An isoleucine on a helix, flanked by a glutamine, a glutamate and a histidine, marks the binding site on this target, a ferritin/DPS domain-containing protein from Planctomycetia. The binder is a nanobody. Every structure and binding effect described here is predicted by computation, not measured.

Target sequence: MSNPRTVYEILQLLEKYHGQRRATYSRLAGDATDAMAQILLEHLVVLEDHSLKVVQGEMQQLDPKHATYLTSGPVLSQEVTHAGDCHCAGDPTFQESLACALESDHLLDQLLHRLEGCSAAPSVLGLAKRLRDLEETKGRQIANFTRMD

Starting nanobody: QVQLVETGGGLVQAGGSLRLSCAASGRPISEYIMAWFRQAPGTEREFVALISRGGVTDYADSVKGRFVISRDNDKNMAYLQMNSLKSEDTAIYYCGAEDISSLSLSSLRIRYAYWGQGTQVTVSS

Structure prediction before any mutation:
Amino acid sequence: MSNPRTVYEILQLLEKYHGQRRATYSRLAGDATDAMAQILLEHLVVLEDHSLKVVQGEMQQLDPKHATYLTSGPVLSQEVTHAGDCHCAGDPTFQESLACALESDHLLDQLLHRLEGCSAAPSVLGLAKRLRDLEETKGRQIANFTRMD
Amino acid sequence: QVQLVETGGGLVQAGGSLRLSCAASGRPISEYIMAWFRQAPGTEREFVALISRGGVTDYADSVKGRFVISRDNDKNMAYLQMNSLKSEDTAIYYCGAEDISSLSLSSLRIRYAYWGQGTQVTVSS
């Protein structure tokens, strides 16, 4: 799916993204040799799992055959399309784990801001706001770990 | 909400050993990072050891090689095996727990949301 045309297709992309990030963090946590990195990675698994469940809940409330069309689809960078794949260091330190998570969240934030520009329909704007609030909360939790330096 | 109770403290001669236990109730410790801290009179609490959910450990330099933290999730217990005890190990020892879901850091240190009431360890010369 290159560029999504419907709200449901956006949710499918988000489901794939969060599922892939959860799997990546889980794998890295299982092999981690740095205690603080393992702890952060396990926390990231929880955050991605929560995001995944929220997205899946939104998808279950939509009929795929009654797709709400976007007025123009968001243009996806190839980095977002592949952001679910591993771009984190193998056996990362705490700092490398933070950097990886923050880079991934930045790409997703770009997508969610564009979604609001793709339709004036109240249902789409409401969904976009709920998804942005979800990711903003996650982003604040992760960013707080960098302020301590 | 998890509740923590420490046991196993007491009086021991220098060079001896003690094993502290932290019994948890209310929630399974499999969801928590577990740690031990200690506090001598007139001082702030000092980090001793932590163990992640996956069993990766970290220790204060002052106890490395002498103390071993462990966990038994099936029994809902965490432990601190203390060997080669010194008089400077005399303190009240506290068990702490932090939920991985609500992880909080202060100055790159984990903030533990739940604490036991402590158990006294006294090391005599």
């Amino acid at each position: 799916m290159s560029n999504p045309r419907t709200v449901y297709e956006i949710l499918q992309l988000l489901e794939k993204y969060h599922g892939q990030r959860r799997a990546t963090y889980s794998r890295l946590a299982g092999d981690a040799t740095d205690a603080m990195a393992q702890i952060l990675l396990e926390h990231l698994v929880v955050l991605e799992d929560h995001s995944l469940k929220v997205v899946q809940g939104e998808m279950q409330q939509l009929d795929p055959k009654h797709a709400t069309y976007l007025t123009s689809g968001p243009v996806l960078s190839q980095e977002v399309t592949h952001a679910g794949d591993c771009h984190c260091a193998g056996d990362p330190t705490f700092q490398e784990s933070l950097a990886c998570a923050l880079e991934s969240d930045h790409l997703l934030d770009q997508l969610l801001h564009r979604l609001e520009g793709c339709s004036a329909a109240p249902s789409v704007l409401g969904l976009a706001k709920r998804l942005r609030d979800l990711e903003e909360t996650k982003g604040r939790q992760i960013a707080n770990f960098t302020r301590m330096d | 909400q998890v509740q923590l109770v420490e046991t196993g403290g007491g009086l021991v001669q220098a060079g001896g050993s003690l094993r502290l236990s932290c019994a948890a109730s209310g929630r399974p410790i499999s969801e928590y990072i577990m740690a031990w801290f200690r506090q001598a009179p007139g001082t702030e609490r000092e980090f001793v050891a932590l163990i992640s959910r996956g069993g990766v450990t970290d220790y204060a330099d002052s106890v490395k090689g002498r103390f071993v933290i462990s966990r038994d999730n099936d029994k809902n217990m965490a432990y601190l095996q203390m060997n080669s005890l010194k008089s400077e190990d005399t303190a009240i020892y506290y068990c702490g727990a932090e939920d991985i879901s609500s992880l909080s850091l202060s100055s790159l240190r984990i903030r533990y949301a739940y604490w036991g009431q402590g158990t006294q360890v006294t090391v005599s010369s």

Residues are numbered sequentially along each chain, not by an antibody scheme. That isoleucine is target I39, which initially meets binder I33 in CDR1, S52 in CDR2 and I100 in CDR3. Each round alters the reference, meaning the best nanobody so far, and is compared with it.

## Round 1: L50->Y and G54->T

In CDR2, L50 grazes target A35 and I39, while G54 grazes target Q38 and E42. The pair is strongly disfavored by the calculation and is dropped. No reliable pose emerges, so neither substitution can be singled out.

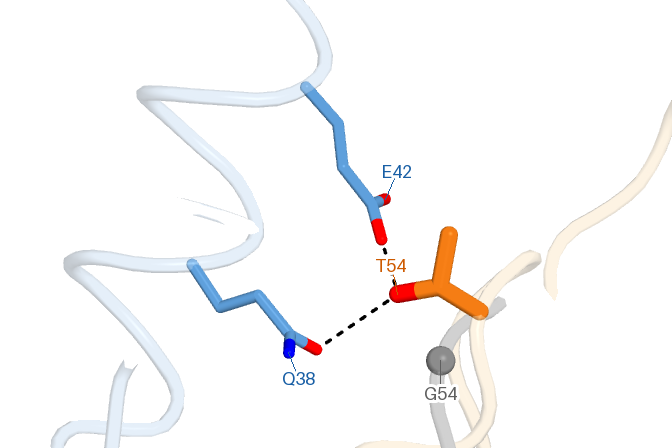
G54->T beside target Q38 and E42, with the old side chain gray, the new one orange and target residues blue. The close-ups each come from a single predicted structure, whose polar contacts are dashed; the text follows the consensus of the predictions, so the two can differ.

## Round 2: S107->G

S107, in CDR3, has no consistent contact with the target. With glycine, the modelled interaction gets stronger, and this variant becomes the reference. G107 brushes target F145, R147 and M148, and neighboring binder L108 now rests on target F94. Glycine's flexibility may help the loop settle.

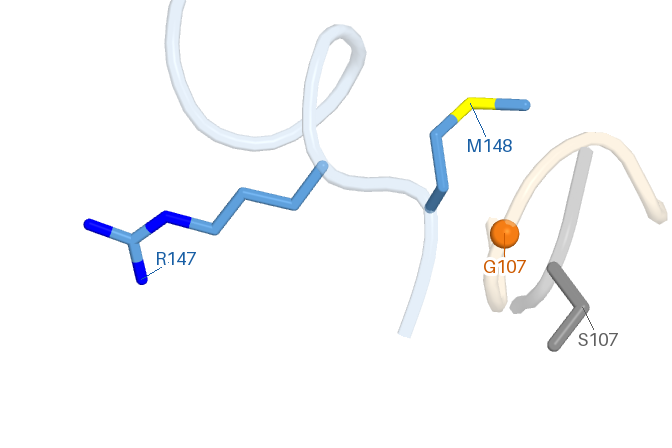
S107->G with target R147 and M148.

## Round 3: T57->I

T57, in CDR2, lightly touches target A35. Isoleucine underperforms in silico, so threonine stays. The new side chain makes the same marginal contact, which leaves the result unexplained.

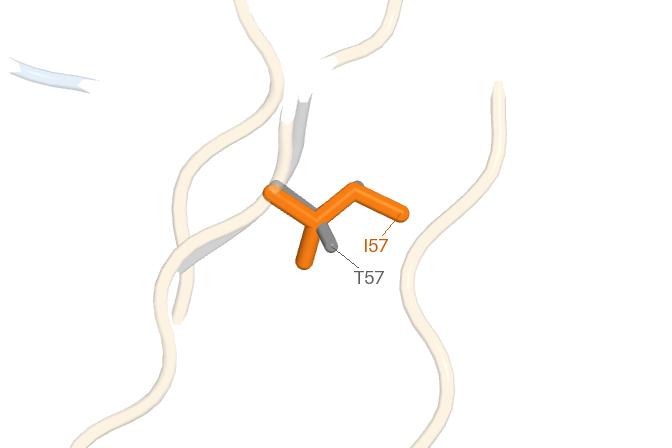
T57->I, with no target residue close enough to draw.

## Round 4: L50->Y and I110->Y

Binder L50 skims target A35, M36 and I39, while I110, in CDR3, packs against the last two. The result is a large predicted loss, and neither substitution is kept. The variant cannot be placed with confidence. Tyrosine may crowd this hydrophobic patch, and both variants carrying Y50 fare badly, though it is not tested alone.

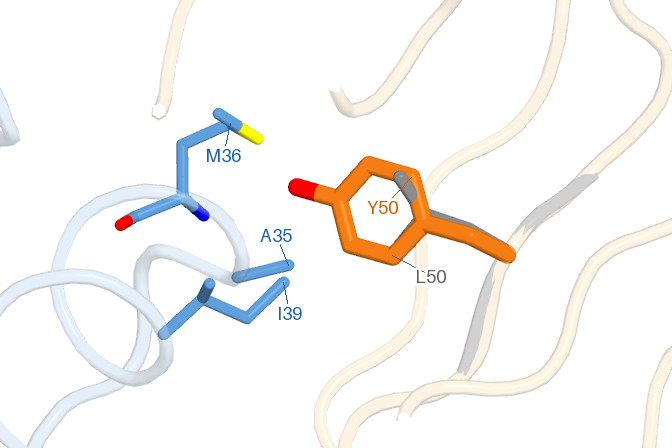
L50->Y overlaid on the reference pose, with target A35, M36 and I39.

## Round 5: I33->E and I100->P

Both binder isoleucines lie against target I39. I100 also contacts target E42 and H43, hydrogen-bonding to the histidine through its backbone. The combination is predicted to be very harmful and is discarded. There is no dependable pose, but either change could plausibly hurt: glutamate brings charge to a nonpolar contact, and proline constrains the backbone and removes its amide hydrogen.

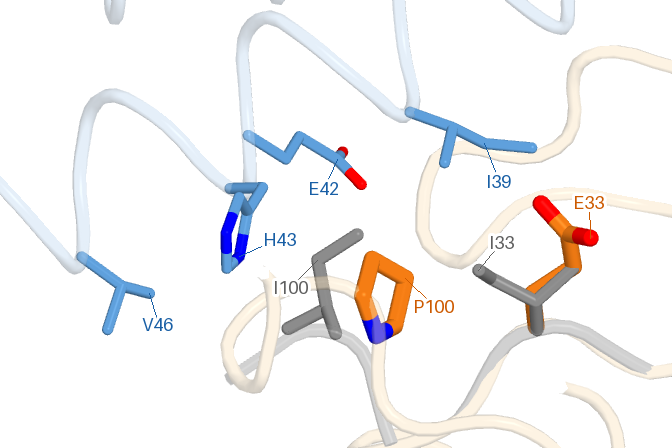
I33->E and I100->P overlaid on the reference pose, with target I39, E42, H43 and V46.

## Round 6: G54->Q and I110->V

Binder G54 barely reaches target Q38 and E42, whereas I110 sits against target M36 and I39. The modelled interaction gets much weaker, and the reference stands.

Q54 hydrogen-bonds to both polar residues, but V110 has no steady contact. Binder L103 also leaves target I39 and H43, and binder I100 loses its backbone hydrogen bond. The added polar bonds apparently cannot offset a loosened CDR3.

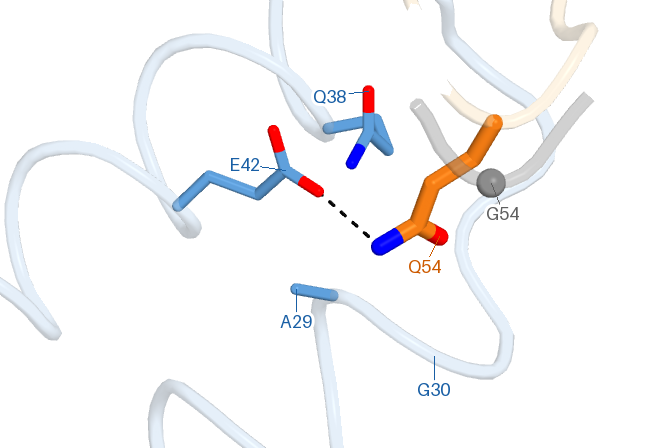
G54->Q with target A29, G30, Q38 and E42.

## Round 7: S101->Y

S101, in CDR3, makes glancing contact with target H43 and V46. Tyrosine underperforms badly in silico and is rejected.

The ring packs against target V46, and binder L108 gains target M36 and I39. However, binder R53 loses its salt bridge to target E42, while binder I100 and L103 stop packing against target H43 and I39, respectively. Accommodating the ring probably displaces more valuable contacts.

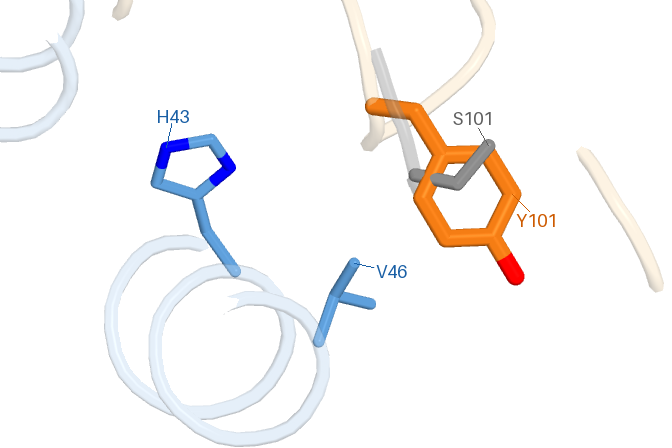
S101->Y with target H43 and V46.

## Round 8: R53->V and G54->F

In CDR2, R53 packs against target E42 and pairs with its charge, while G54 skims target Q38 and E42. The calculation strongly disfavors the variant, which is set aside.

F54 leans on target E42, but V53 hardly reaches it. Binder S52 switches its hydrogen bond from target Q38 to E42, and target I39 loses binder I33 and S52 while gaining L50. Losing the salt bridge is a likely cause, though the bulky ring may contribute.

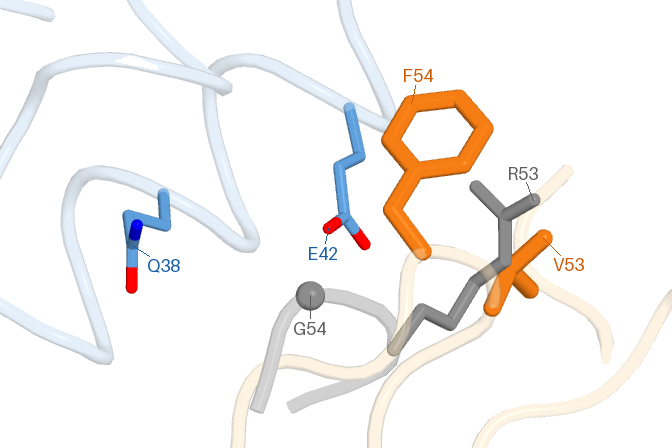
R53->V and G54->F with target Q38 and E42.

## Round 9: S101->A

Binder S101 lies just within reach of target H43 and V46. Alanine is predicted to be harmless but offers no advantage, so serine stays. The same light contacts persist, suggesting that the hydroxyl matters little and that tyrosine's problem is size.

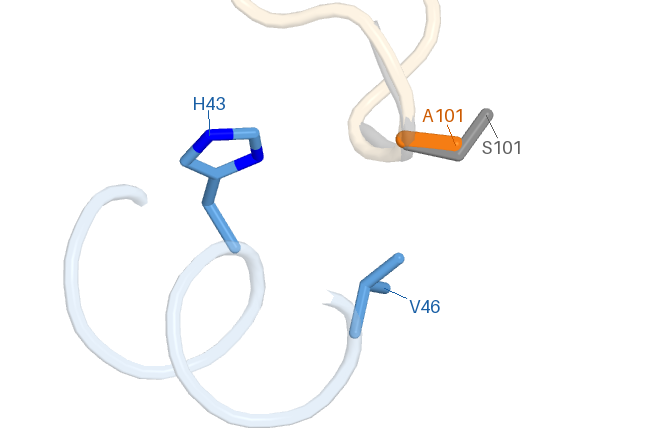
S101->A with target H43 and V46.

## Round 10: I100->K

Binder I100 spans target I39, E42 and H43. Lysine brings a large predicted loss and is not kept. No trustworthy pose results. Although a positive charge near target E42 looks attractive, this position probably needs isoleucine's branched hydrophobic shape.

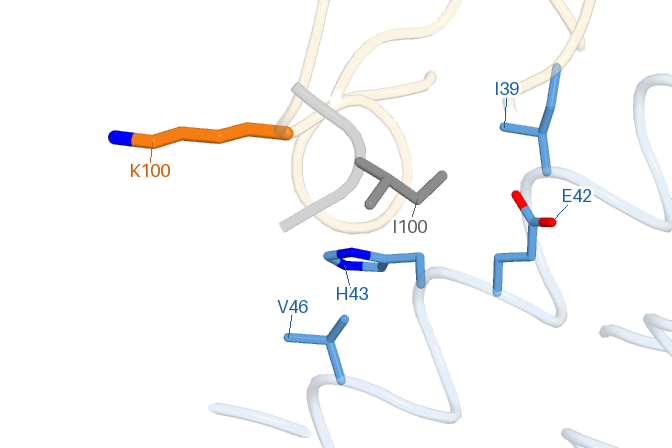
I100->K overlaid on the reference pose, with target I39, E42, H43 and V46.

## Round 11: R53->K

This substitution retains the positive charge of binder R53, the salt-bridge partner of target E42. The modelled interaction gets weaker, so arginine remains.

K53 only brushes the glutamate, and the pose shifts. Binder I100 gains target F145 but loses target I39, E42 and its hydrogen bond to H43. Charge alone seems insufficient, perhaps because arginine's reach and flat guanidinium group help position the nanobody.

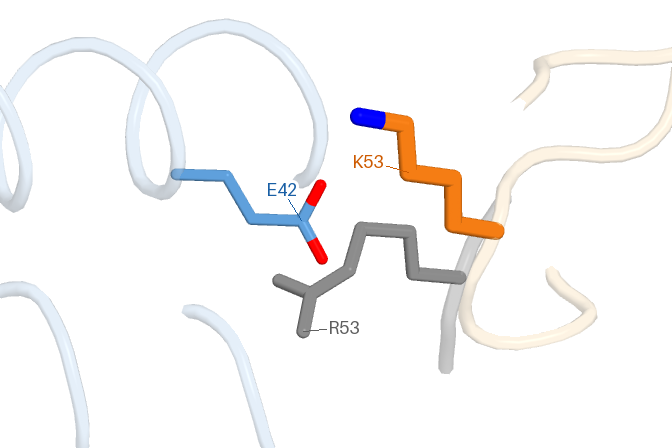
R53->K with target E42.

## Round 12: L103->F

L103, in CDR3, nestles among target I39, H43 and F145. Phenylalanine is heavily disfavored by the calculation and is dropped.

F103 trades target H43 for M36. Despite some new contacts elsewhere, binder R53 loses its salt bridge, and binder I100 and L105 lose their packing against target H43 and F145, respectively. The larger, rigid ring probably pushes the interface out of register.

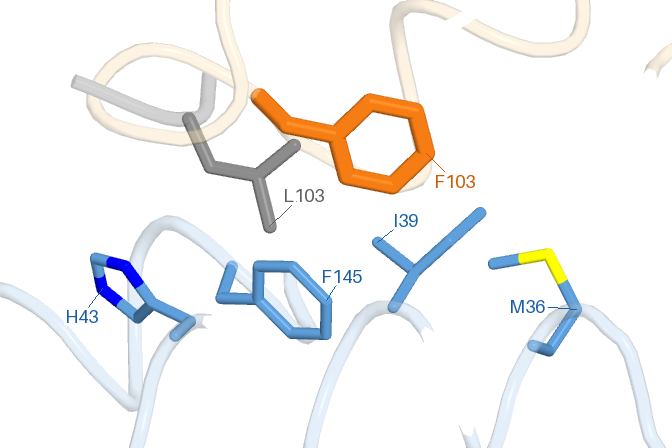
L103->F with target M36, I39, H43 and F145.

## Round 13: G54->L and L108->G

Binder G54 grazes target Q38 and E42, and L108, in CDR3, rests on target F94. This variant outperforms the reference in silico, and both substitutions are carried forward.

L54 packs against target Q38 and E42, while G108 only skims target M36. Leucine may cover the nonpolar stems of those polar side chains, and another glycine may relax CDR3. Their contributions cannot be separated.

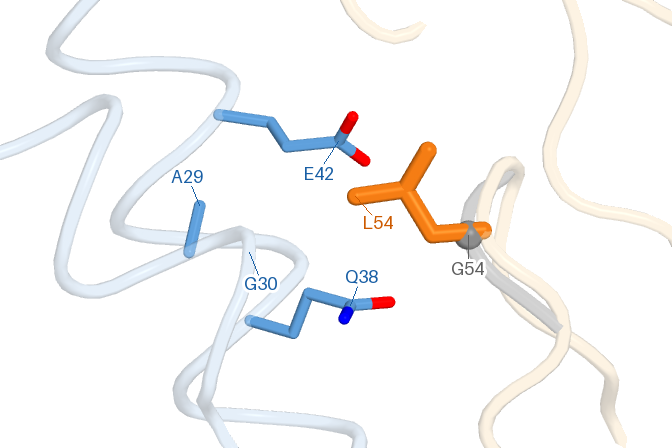
G54->L with target A29, G30, Q38 and E42.

## Round 14: S52->T and E98->Q

Binder S52 hydrogen-bonds to target Q38 and packs against target I39. E98, in CDR3, has no stable target contact. Together the substitutions give a predicted gain and form the new reference.

T52 keeps serine's contacts and adds target A35, Q98 still makes no steady contact, and binder L105 loses target F94. Threonine's extra methyl may improve the fit, but removing the charge at position 98 could also matter.

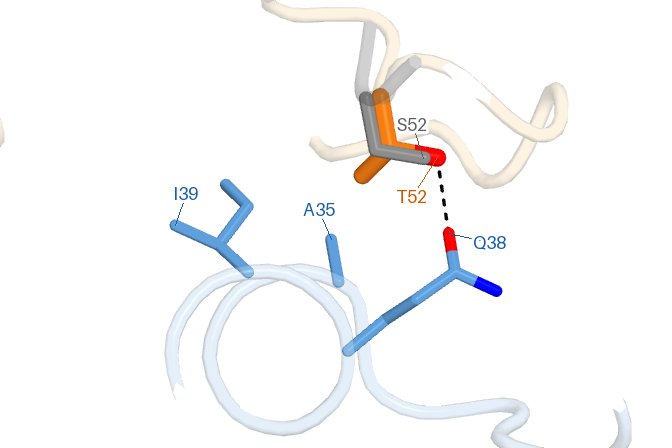
S52->T with target A35, Q38 and I39.

## Round 15: V56->L

V56, in CDR2, lies against target A35 and Q38. The modelled interaction is essentially unchanged, so valine is retained. Leucine additionally reaches target loop residues A32, T33 and D34, but these peripheral contacts seem to add little.

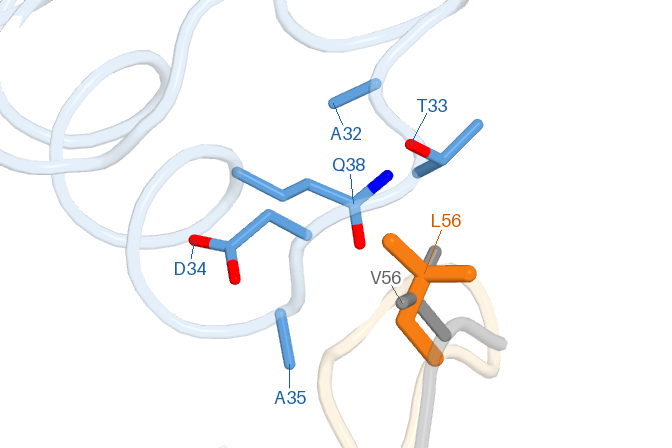
V56->L with target A32, T33, D34, A35 and Q38.

## Round 16: R53->Q and D58->G

In CDR2, R53 forms the salt bridge to target E42, and D58 lightly touches target A35. The pair is predicted to be very harmful and is not adopted. No convincing pose is found. Losing arginine is the likelier cause, given its other replacements, although a role for G58 cannot be excluded.

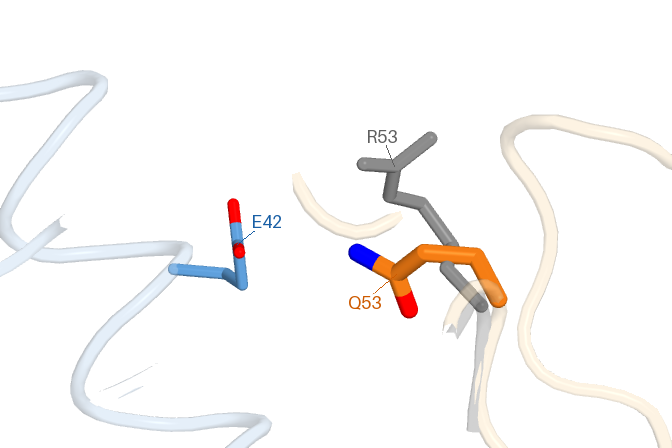
R53->Q with target E42.

## The resulting design

The best design comes from round 14 and carries S52->T, G54->L, E98->Q, S107->G and L108->G. It far outperforms the starting nanobody in silico, and its interface is predicted with confidence.

Final sequence: QVQLVETGGGLVQAGGSLRLSCAASGRPISEYIMAWFRQAPGTEREFVALITRLGVTDYADSVKGRFVISRDNDKNMAYLQMNSLKSEDTAIYYCGAQDISSLSLSGGRIRYAYWGQGTQVTVSS

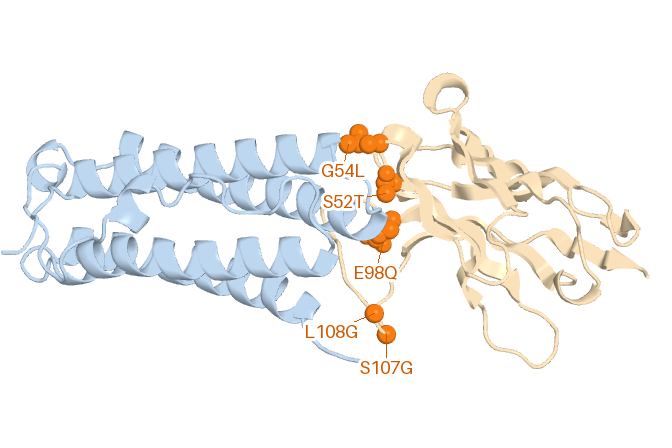
The whole final complex, with the target pale blue, the binder pale orange and side chains that differ from the start as orange spheres.

## What this target wants

The predictions favor aliphatic side chains around target I39, supplied by binder I33, I100, L103 and I110, with binder L105 covering target F145. Beside this hydrophobic core, they favor arginine at binder position 53 to pair with target E42, a small hydroxyl-bearing residue at 52 to bond with target Q38, and a backbone hydrogen bond from I100 to target H43.

Glycine is favored at binder position 107. Binder L54 with G108, and T52 with Q98, are supported only as pairs, while alanine at 101 and leucine at 56 are tolerated.

The calculations argue against replacing binder R53 or I100, or placing aromatic rings at 101 or 103. Paired substitutions also suggest caution at binder I33, L50 and I110. Extra contacts tend to bring no predicted benefit when they cost the salt bridge or the packing around target I39.